Interviewer: What is the target, and where does the binder sit?

Designer: It is a bacterial cupin domain-containing protein. The site is a patch of strands and loops, where an 80-residue minibinder pairs its last strand with a target strand and lays a helix alongside. Every structure and binding effect here is a computed estimate, presumably reasonable, but unmeasured.

Interviewer: The target sequence is: MKYLRNIKPFEAIAMTDMVSHTGNTIASKALIDNDNTEIRFFSFASGESIDKEYYEMETLFVMIEGRAKILYNENDEVIINKGDIVAMEADIDYGVEALTDVKLFNILVKA

The starting binder is: MEIRVYAENGRIFVEVDDDVVLLELKGRRLVGELDPEKYDSDEFQEVARAIVAWVQENRELFGGKLPTVVVNEDIKVYLR

The two are predicted to dock like this:
């Protein structure tokens, strides 16, 4: 692979197998992470959260398994369920709270 | 692969077979960088799990708020 990392070419892999957490943690694995593009898979234990942080890029969340709450800006939220996509504007704060065990990935892009 | 995590003289190390890597606390991240040409992502995840286990057993060293474990830019484990 010239640009993507941590994935074998020409082999199908279940999205749920991309990364797994152990215990009450969140684990992540990036396929690409540079100034213009990030693709990252996450596995959340139920009840775990990533606190709100600033993200310069636009974000597309893709929910593989479970249910989560995306918290953004001061007091806004949106629920993302299995099979959903949620887009976030650039230059905002957001965080993620797992309502069940969760598997998701996000794509961050600019330019 | 044999993985050992330990503290010595106020520093934290991970030893993977013959490789010894200093784990540096950079803000809220505990960062150890193993050679990406020697290890694949499954092996990095195994190392990350060993570091996480050690961090959880030694949480008093981190002031109660555990760091994110980073074994390379791609492999992270987030703790509370």
């Amino acid at each position: 692979m010239k640009y993507l990392r941590n994935i074998k070419p020409f082999e199908a892999i279940a999205m749920t197998d991309m990364v797994s957490h152990t215990g009450n943690t969140i684990a992540s694995k990036a396929l690409i992470d540079n100034d213009n593009t990030e693709i990252r898979f996450f596995s959340f234990a139920s009840g775990e959260s990533i606190d709100k942080e600033y993200y310069e890029m636009e974000t597309l969340f893709v929910m593989i398994e479970g249910r989560a709450k995306i918290l953004y800006n001061e007091n806004d939220e949106v629920i993302i369920n299995k099979g959903d996509i949620v887009a976030m504007e650039a230059d905002i704060d957001y965080g993620v709270e797992a309502l069940t065990d969760v598997k998701l990935f996000n794509i961050l892009v600019k330019a | 692969m044999e993985i050992r995590v330990y503290a010595e003289n106020g520093r934290i190390f991970v030893e993977v077979d013959d490789d010894v890597v200093l784990l540096e606390l950079k803000g809220r991240r505990l960062v150890g960088e193993l050679d990406p040409e020697k290890y694949d992502s499954d092996e990095f995840q195994e190392v990350a799990r060993a570091i996480v286990a050690w961090v959880q057993e030694n949480r008093e060293l981190f002031g109660g708020k555990l760091p994110t474990v980073v074994v390379n830019e791609d492999i992270k484990v987030y703790l509370r």

Binder L79, in the end loop, rests against target T25. What is your verdict on L79->S: a help, a hindrance, or neither?

Designer: A predicted hindrance. The candidate has no reliable pose, perhaps because small, polar serine cannot replace leucine's nonpolar packing. The template, meaning the best design so far, remains the starting one.

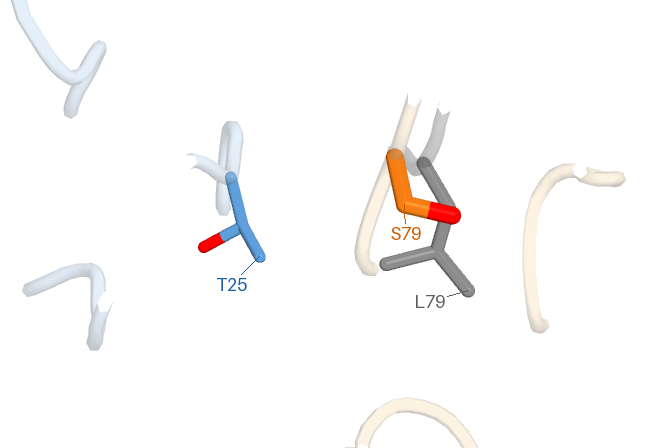
L79->S near target T25, with the old side chain gray, the new one orange and target residues blue. In every panel, a dashed line is a polar contact in that particular model; some don't hold up in repeat predictions, and the text doesn't count them.

Interviewer: Q45, on the binder's helix, grazes target V19 and K29. Is Q45->R likely to strengthen binding?

Designer: No, it is predicted to weaken it, so we keep glutamine. No dependable placement emerges, but putting a positive charge near target K29 is a plausible problem.

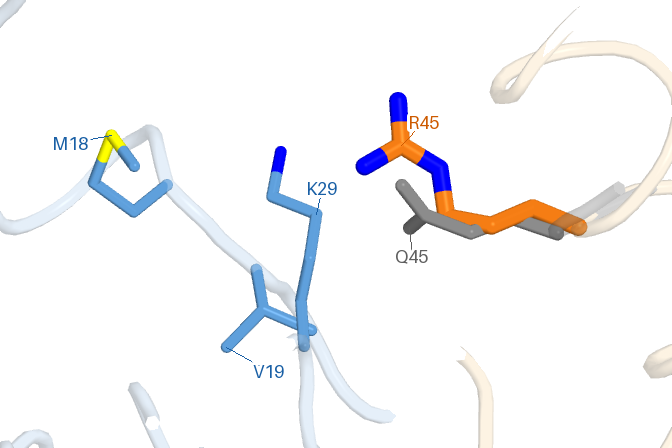
Q45->R with target M18, V19 and K29.

Interviewer: On the binder's pairing strand, D74 forms a salt bridge with target R5 and hydrogen bonds with N6, A30 and R40, while binder I75 lies against target K29. Does D74->R with I75->A compromise binding?

Designer: Yes, severely in the prediction, and neither is kept. The pose becomes uncertain. Reversing the charge beside target R5 and shrinking the side chain beside K29 could both hurt, but this candidate cannot separate them.

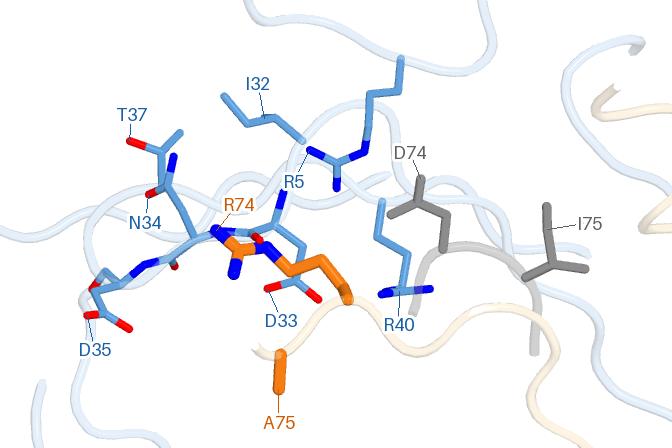
D74->R and I75->A laid onto the template's pose, with target residues including R5, D33 and R40.

Interviewer: Binder K76 pairs its backbone with target S28 and leans on R40, despite their like charges. Is K76->Q an upgrade?

Designer: No, a predicted downgrade, with no trustworthy pose. Removing the repulsion sounds attractive, so charge alone does not explain this. Lysine stays.

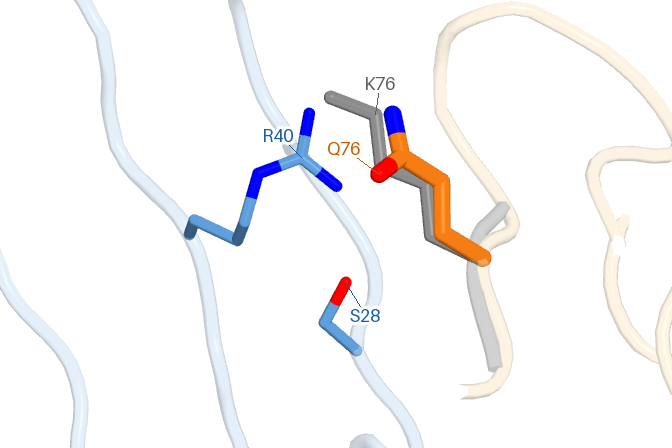
K76->Q with target S28 and R40.

Interviewer: R49, on the binder's helix, only brushes target S20 and T22. Is the effect of R49->H on affinity positive, negative, or null?

Designer: Strongly positive, as modelled, and this becomes the template. H49 hydrogen-bonds to the backbone of target S20 and nestles against H21 and T22. Binder Q45 now engages target V19 and S20, and binder S41 bonds to target K29, although binder E73 loses target R40 and binder Y78 loses target F42. A more compact side chain may let the helix settle against this loop.

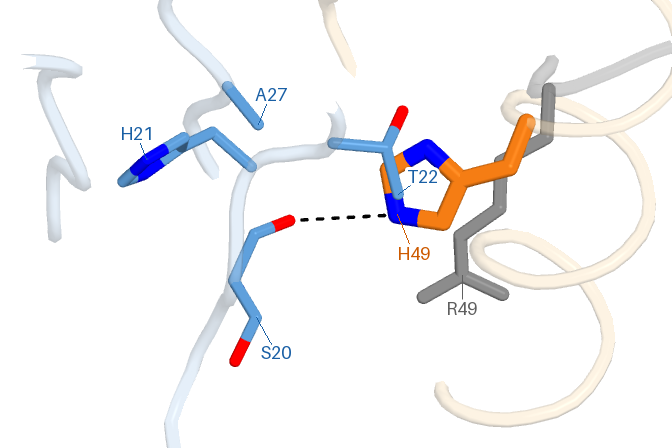
R49->H with target S20, H21, T22 and A27.

Interviewer: Binder D74 still holds target R5, N6, A30 and R40. Does D74->K alone help, hinder, or do neither?

Designer: It greatly hinders predicted binding, so aspartate stays. The binder cannot be placed with confidence, probably because attraction to target R5 turns into repulsion.

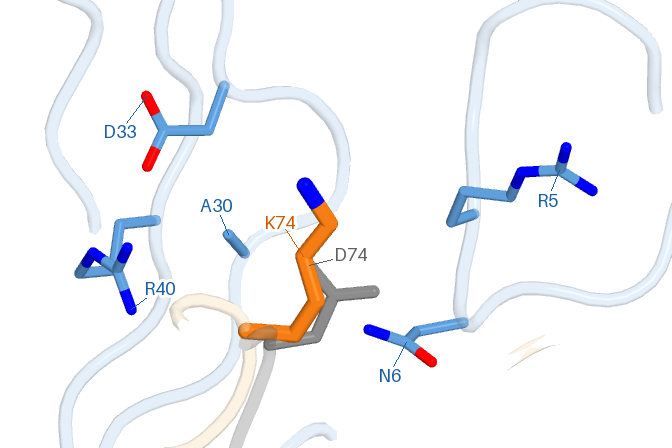
D74->K with target R5, N6, A30 and R40.

Interviewer: F44, on the binder's helix, hardly reaches target N6. Is F44->R likely to strengthen binding?

Designer: Yes, that is the prediction, and R44 joins the template. It hydrogen-bonds to target N6, which phenylalanine's ring cannot do, so a polar donor seems to suit this spot. Binder S41 packs against target K29, binder D42 gains a salt bridge to that lysine, and binder E73 recovers target R40. Binder D74 gives up packing against target A30, and binder Y78 its hydrogen bond to target S28.

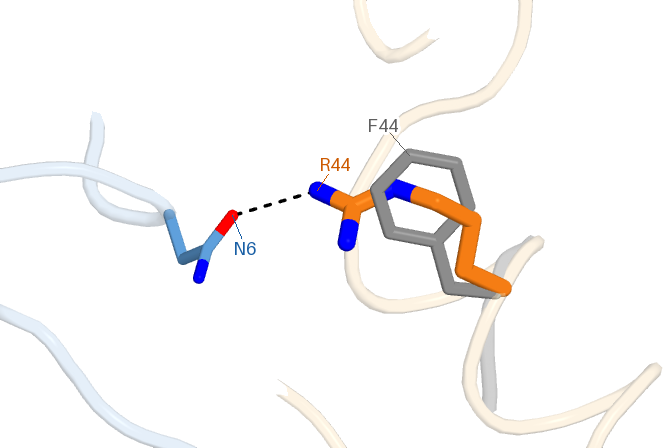
F44->R with target N6.

Interviewer: Binder H49 bonds to target S20 and sits against H21 and T22. Does H49->Q compromise binding relative to the template?

Designer: Yes, it is expected to, and histidine stays. Glutamine only skims target S20, T22 and A27. Binder Q45 slips off target V19, though binder Y78 reaches target I50. The flexible side chain probably seats less snugly on the loop.

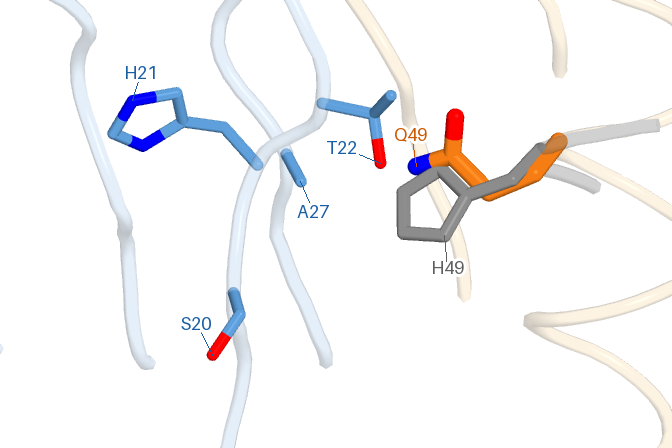
H49->Q with target S20, H21, T22 and A27.

Interviewer: On the binder's strand, I75 touches target K29, while Y78 pairs with and packs against target I26. Is I75->Q with Y78->L an upgrade?

Designer: No, a computed downgrade, and both are dropped. The new residues keep those contacts, but binder D42 loses its salt bridge to target K29, and binder E73 its bond to target R40. The interface may shift subtly, with either mutation responsible.

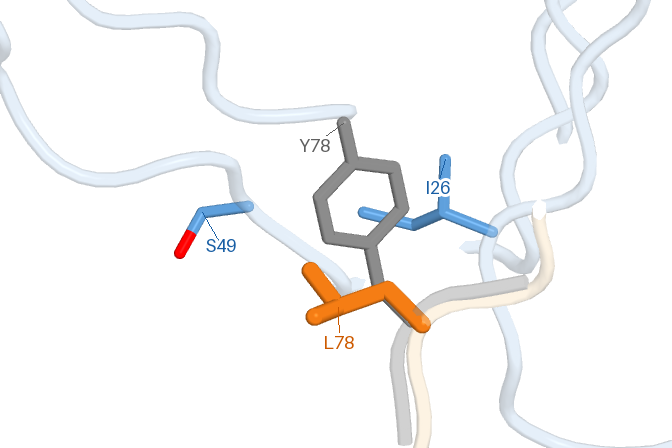
Y78->L with target I26 and S49.

Interviewer: Binder L79 has no consistent target contact in this template. Is the effect of L79->F positive, negative, or null?

Designer: Strongly negative for predicted affinity, so leucine stays. Phenylalanine does reach target T25, and the contacts leave the drop unexplained. Since serine also fares worse, a medium-sized nonpolar residue may fit best.

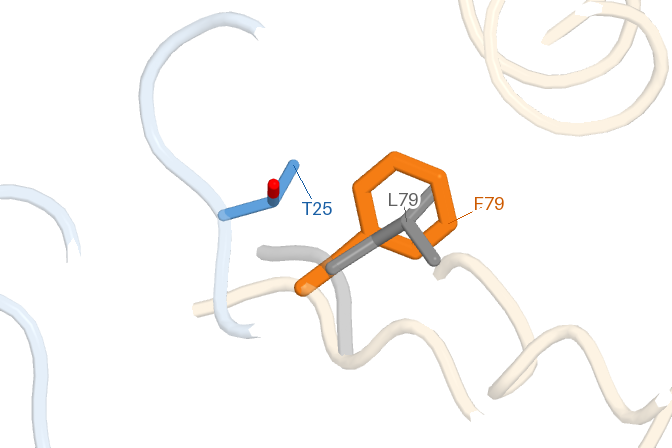
L79->F with target T25.

Interviewer: Binder D74 bridges to target R5 and bonds to N6, A30 and R40; binder K76 meets target S28 and R40. What is your verdict on D74->E with K76->W?

Designer: A hindrance in the prediction, leaving the template unchanged. Glutamate preserves the salt bridge and hydrogen bonds, while tryptophan retains only backbone pairing with target S28. Binder E73 loses target R40, and binder I75 loses target K29. Lost packing may matter, but neither mutation is isolated.

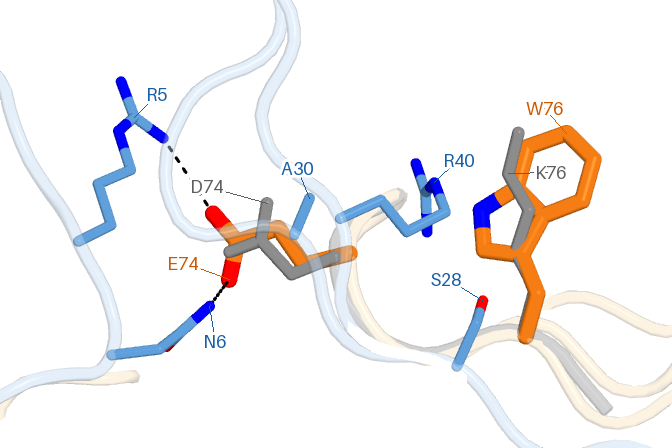
D74->E and K76->W with target R5, N6, S28, A30 and R40.

Interviewer: Take that same binder D74, with its links to target R5 and N6. Is D74->I likely to strengthen binding?

Designer: No, modelled binding is far weaker, and D74 stays. There is no convincing pose. Isoleucine offers neither charge nor side-chain hydrogen bonds, which suggests that merely avoiding a positive charge here is not enough.

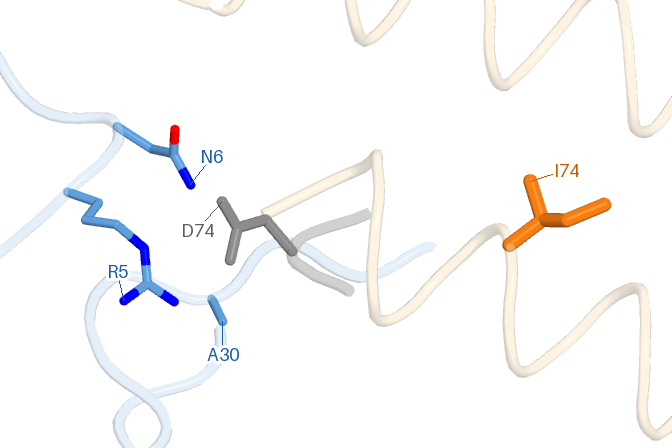
D74->I laid onto the template's pose, with target R5, N6 and A30.

Interviewer: Binder Q45 touches target V19 and bonds to the S20 backbone, while binder Y78 lies along target I26. Does Q45->L with Y78->F compromise binding?

Designer: No, it is a predicted improvement, and both enter the template. L45 keeps the contact with target V19 without the hydrogen bond. F78 keeps its pairing and packing with target I26 and adds I50. Both put less polar side chains against nonpolar partners, a plausible benefit, though neither can take the credit alone.

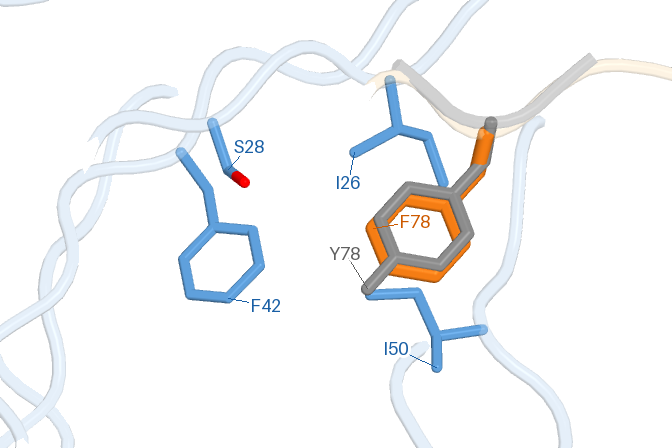
Y78->F with target I26, S28, F42 and I50.

Interviewer: Binder L45 now rests on target V19. Is L45->F an upgrade?

Designer: No, a modelled downgrade, so leucine stays. The ring spreads across target V19, A27, S28 and K29, but binder S41 and D42 lose their hold on that lysine. The added bulk seems to displace interactions worth more than the new packing.

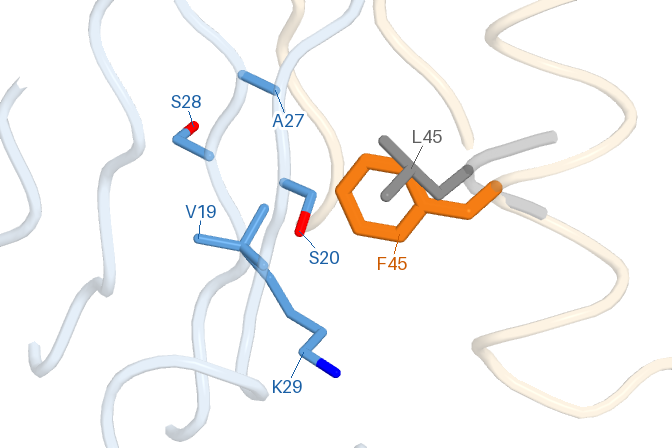
L45->F with target V19, A27, S28 and K29.

Interviewer: Binder H49 now bonds to target S20 and T22 and packs against H21 and T22. Is the effect of H49->T positive, negative, or null?

Designer: About null for predicted affinity, and the template keeps histidine. Threonine retains only the packing against target T22, and binder L45 loses target V19. Histidine's hydrogen bonds therefore look dispensable. A compact fit against target T22, which arginine and glutamine lack, may matter more.

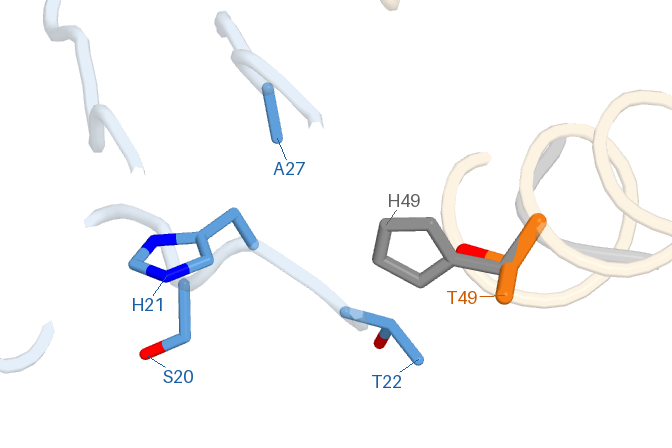
H49->T with target S20, H21, T22 and A27.

Interviewer: S41, on the binder's helix, touches target N6 and K29 and hydrogen-bonds to the latter. Is S41->Q a help, a hindrance, or neither?

Designer: A large predicted hindrance, so serine stays. Glutamine keeps target N6 but loses K29, as do binder D42 and I75. The longer side chain may disturb the whole arrangement around that lysine.

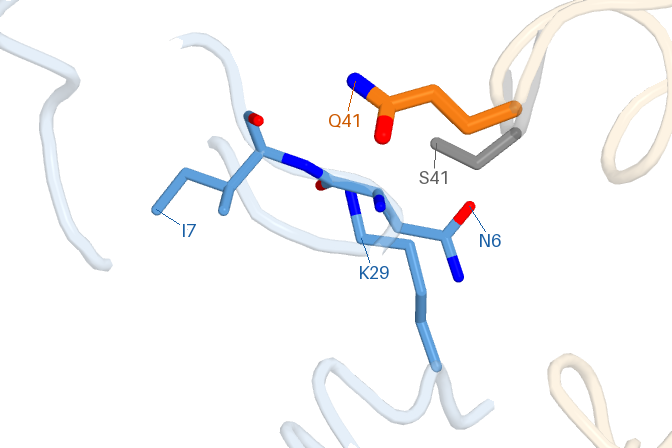
S41->Q with target N6, I7 and K29.

Interviewer: Which candidate ranks best overall?

Designer: The one carrying F44->R, Q45->L, R49->H and Y78->F. It is predicted to bind far better than the start, with a confidently modelled interface. Its sequence is: MEIRVYAENGRIFVEVDDDVVLLELKGRRLVGELDPEKYDSDERLEVAHAIVAWVQENRELFGGKLPTVVVNEDIKVFLR

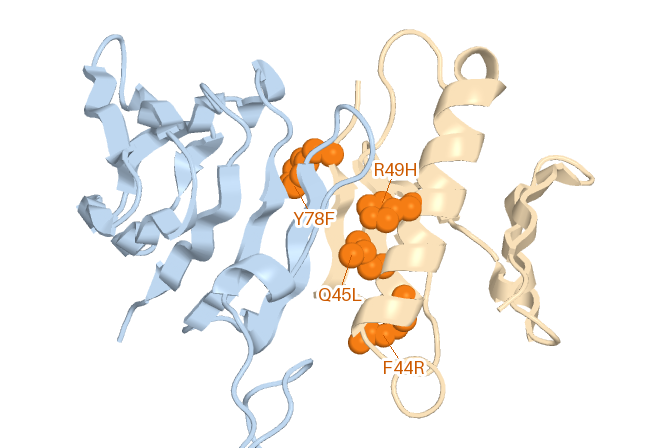
The final complex, with the target pale blue, the binder pale orange and side chains that differ from the start as orange spheres.

Interviewer: What does this target want from a binder?

Designer: The predictions favor a strand whose positions 74, 76 and 78 pair with target A30, S28 and I26. The clearest side-chain preference is aspartate at 74, facing target R5 and N6. The favored design also keeps I75, K76 and L79 and sets an aromatic residue at 78 against target I26 and I50. Binder V77 packs against target T25 and A27, and binder R80 bridges to target E48, though no candidate tests those positions.

On the binder's helix, the predictions favor small, polar S41 and acidic D42 around target K29, a donor such as arginine at 44 toward target N6, leucine at 45 against target V19, and compact histidine or threonine at 49 against target T22.

They disfavor positive or nonpolar residues at 74, arginine or phenylalanine at 45, long flexible side chains at 41 or 49, and serine or phenylalanine at 79. Extra packing looks like a poor trade when it disrupts the polar contacts around target K29.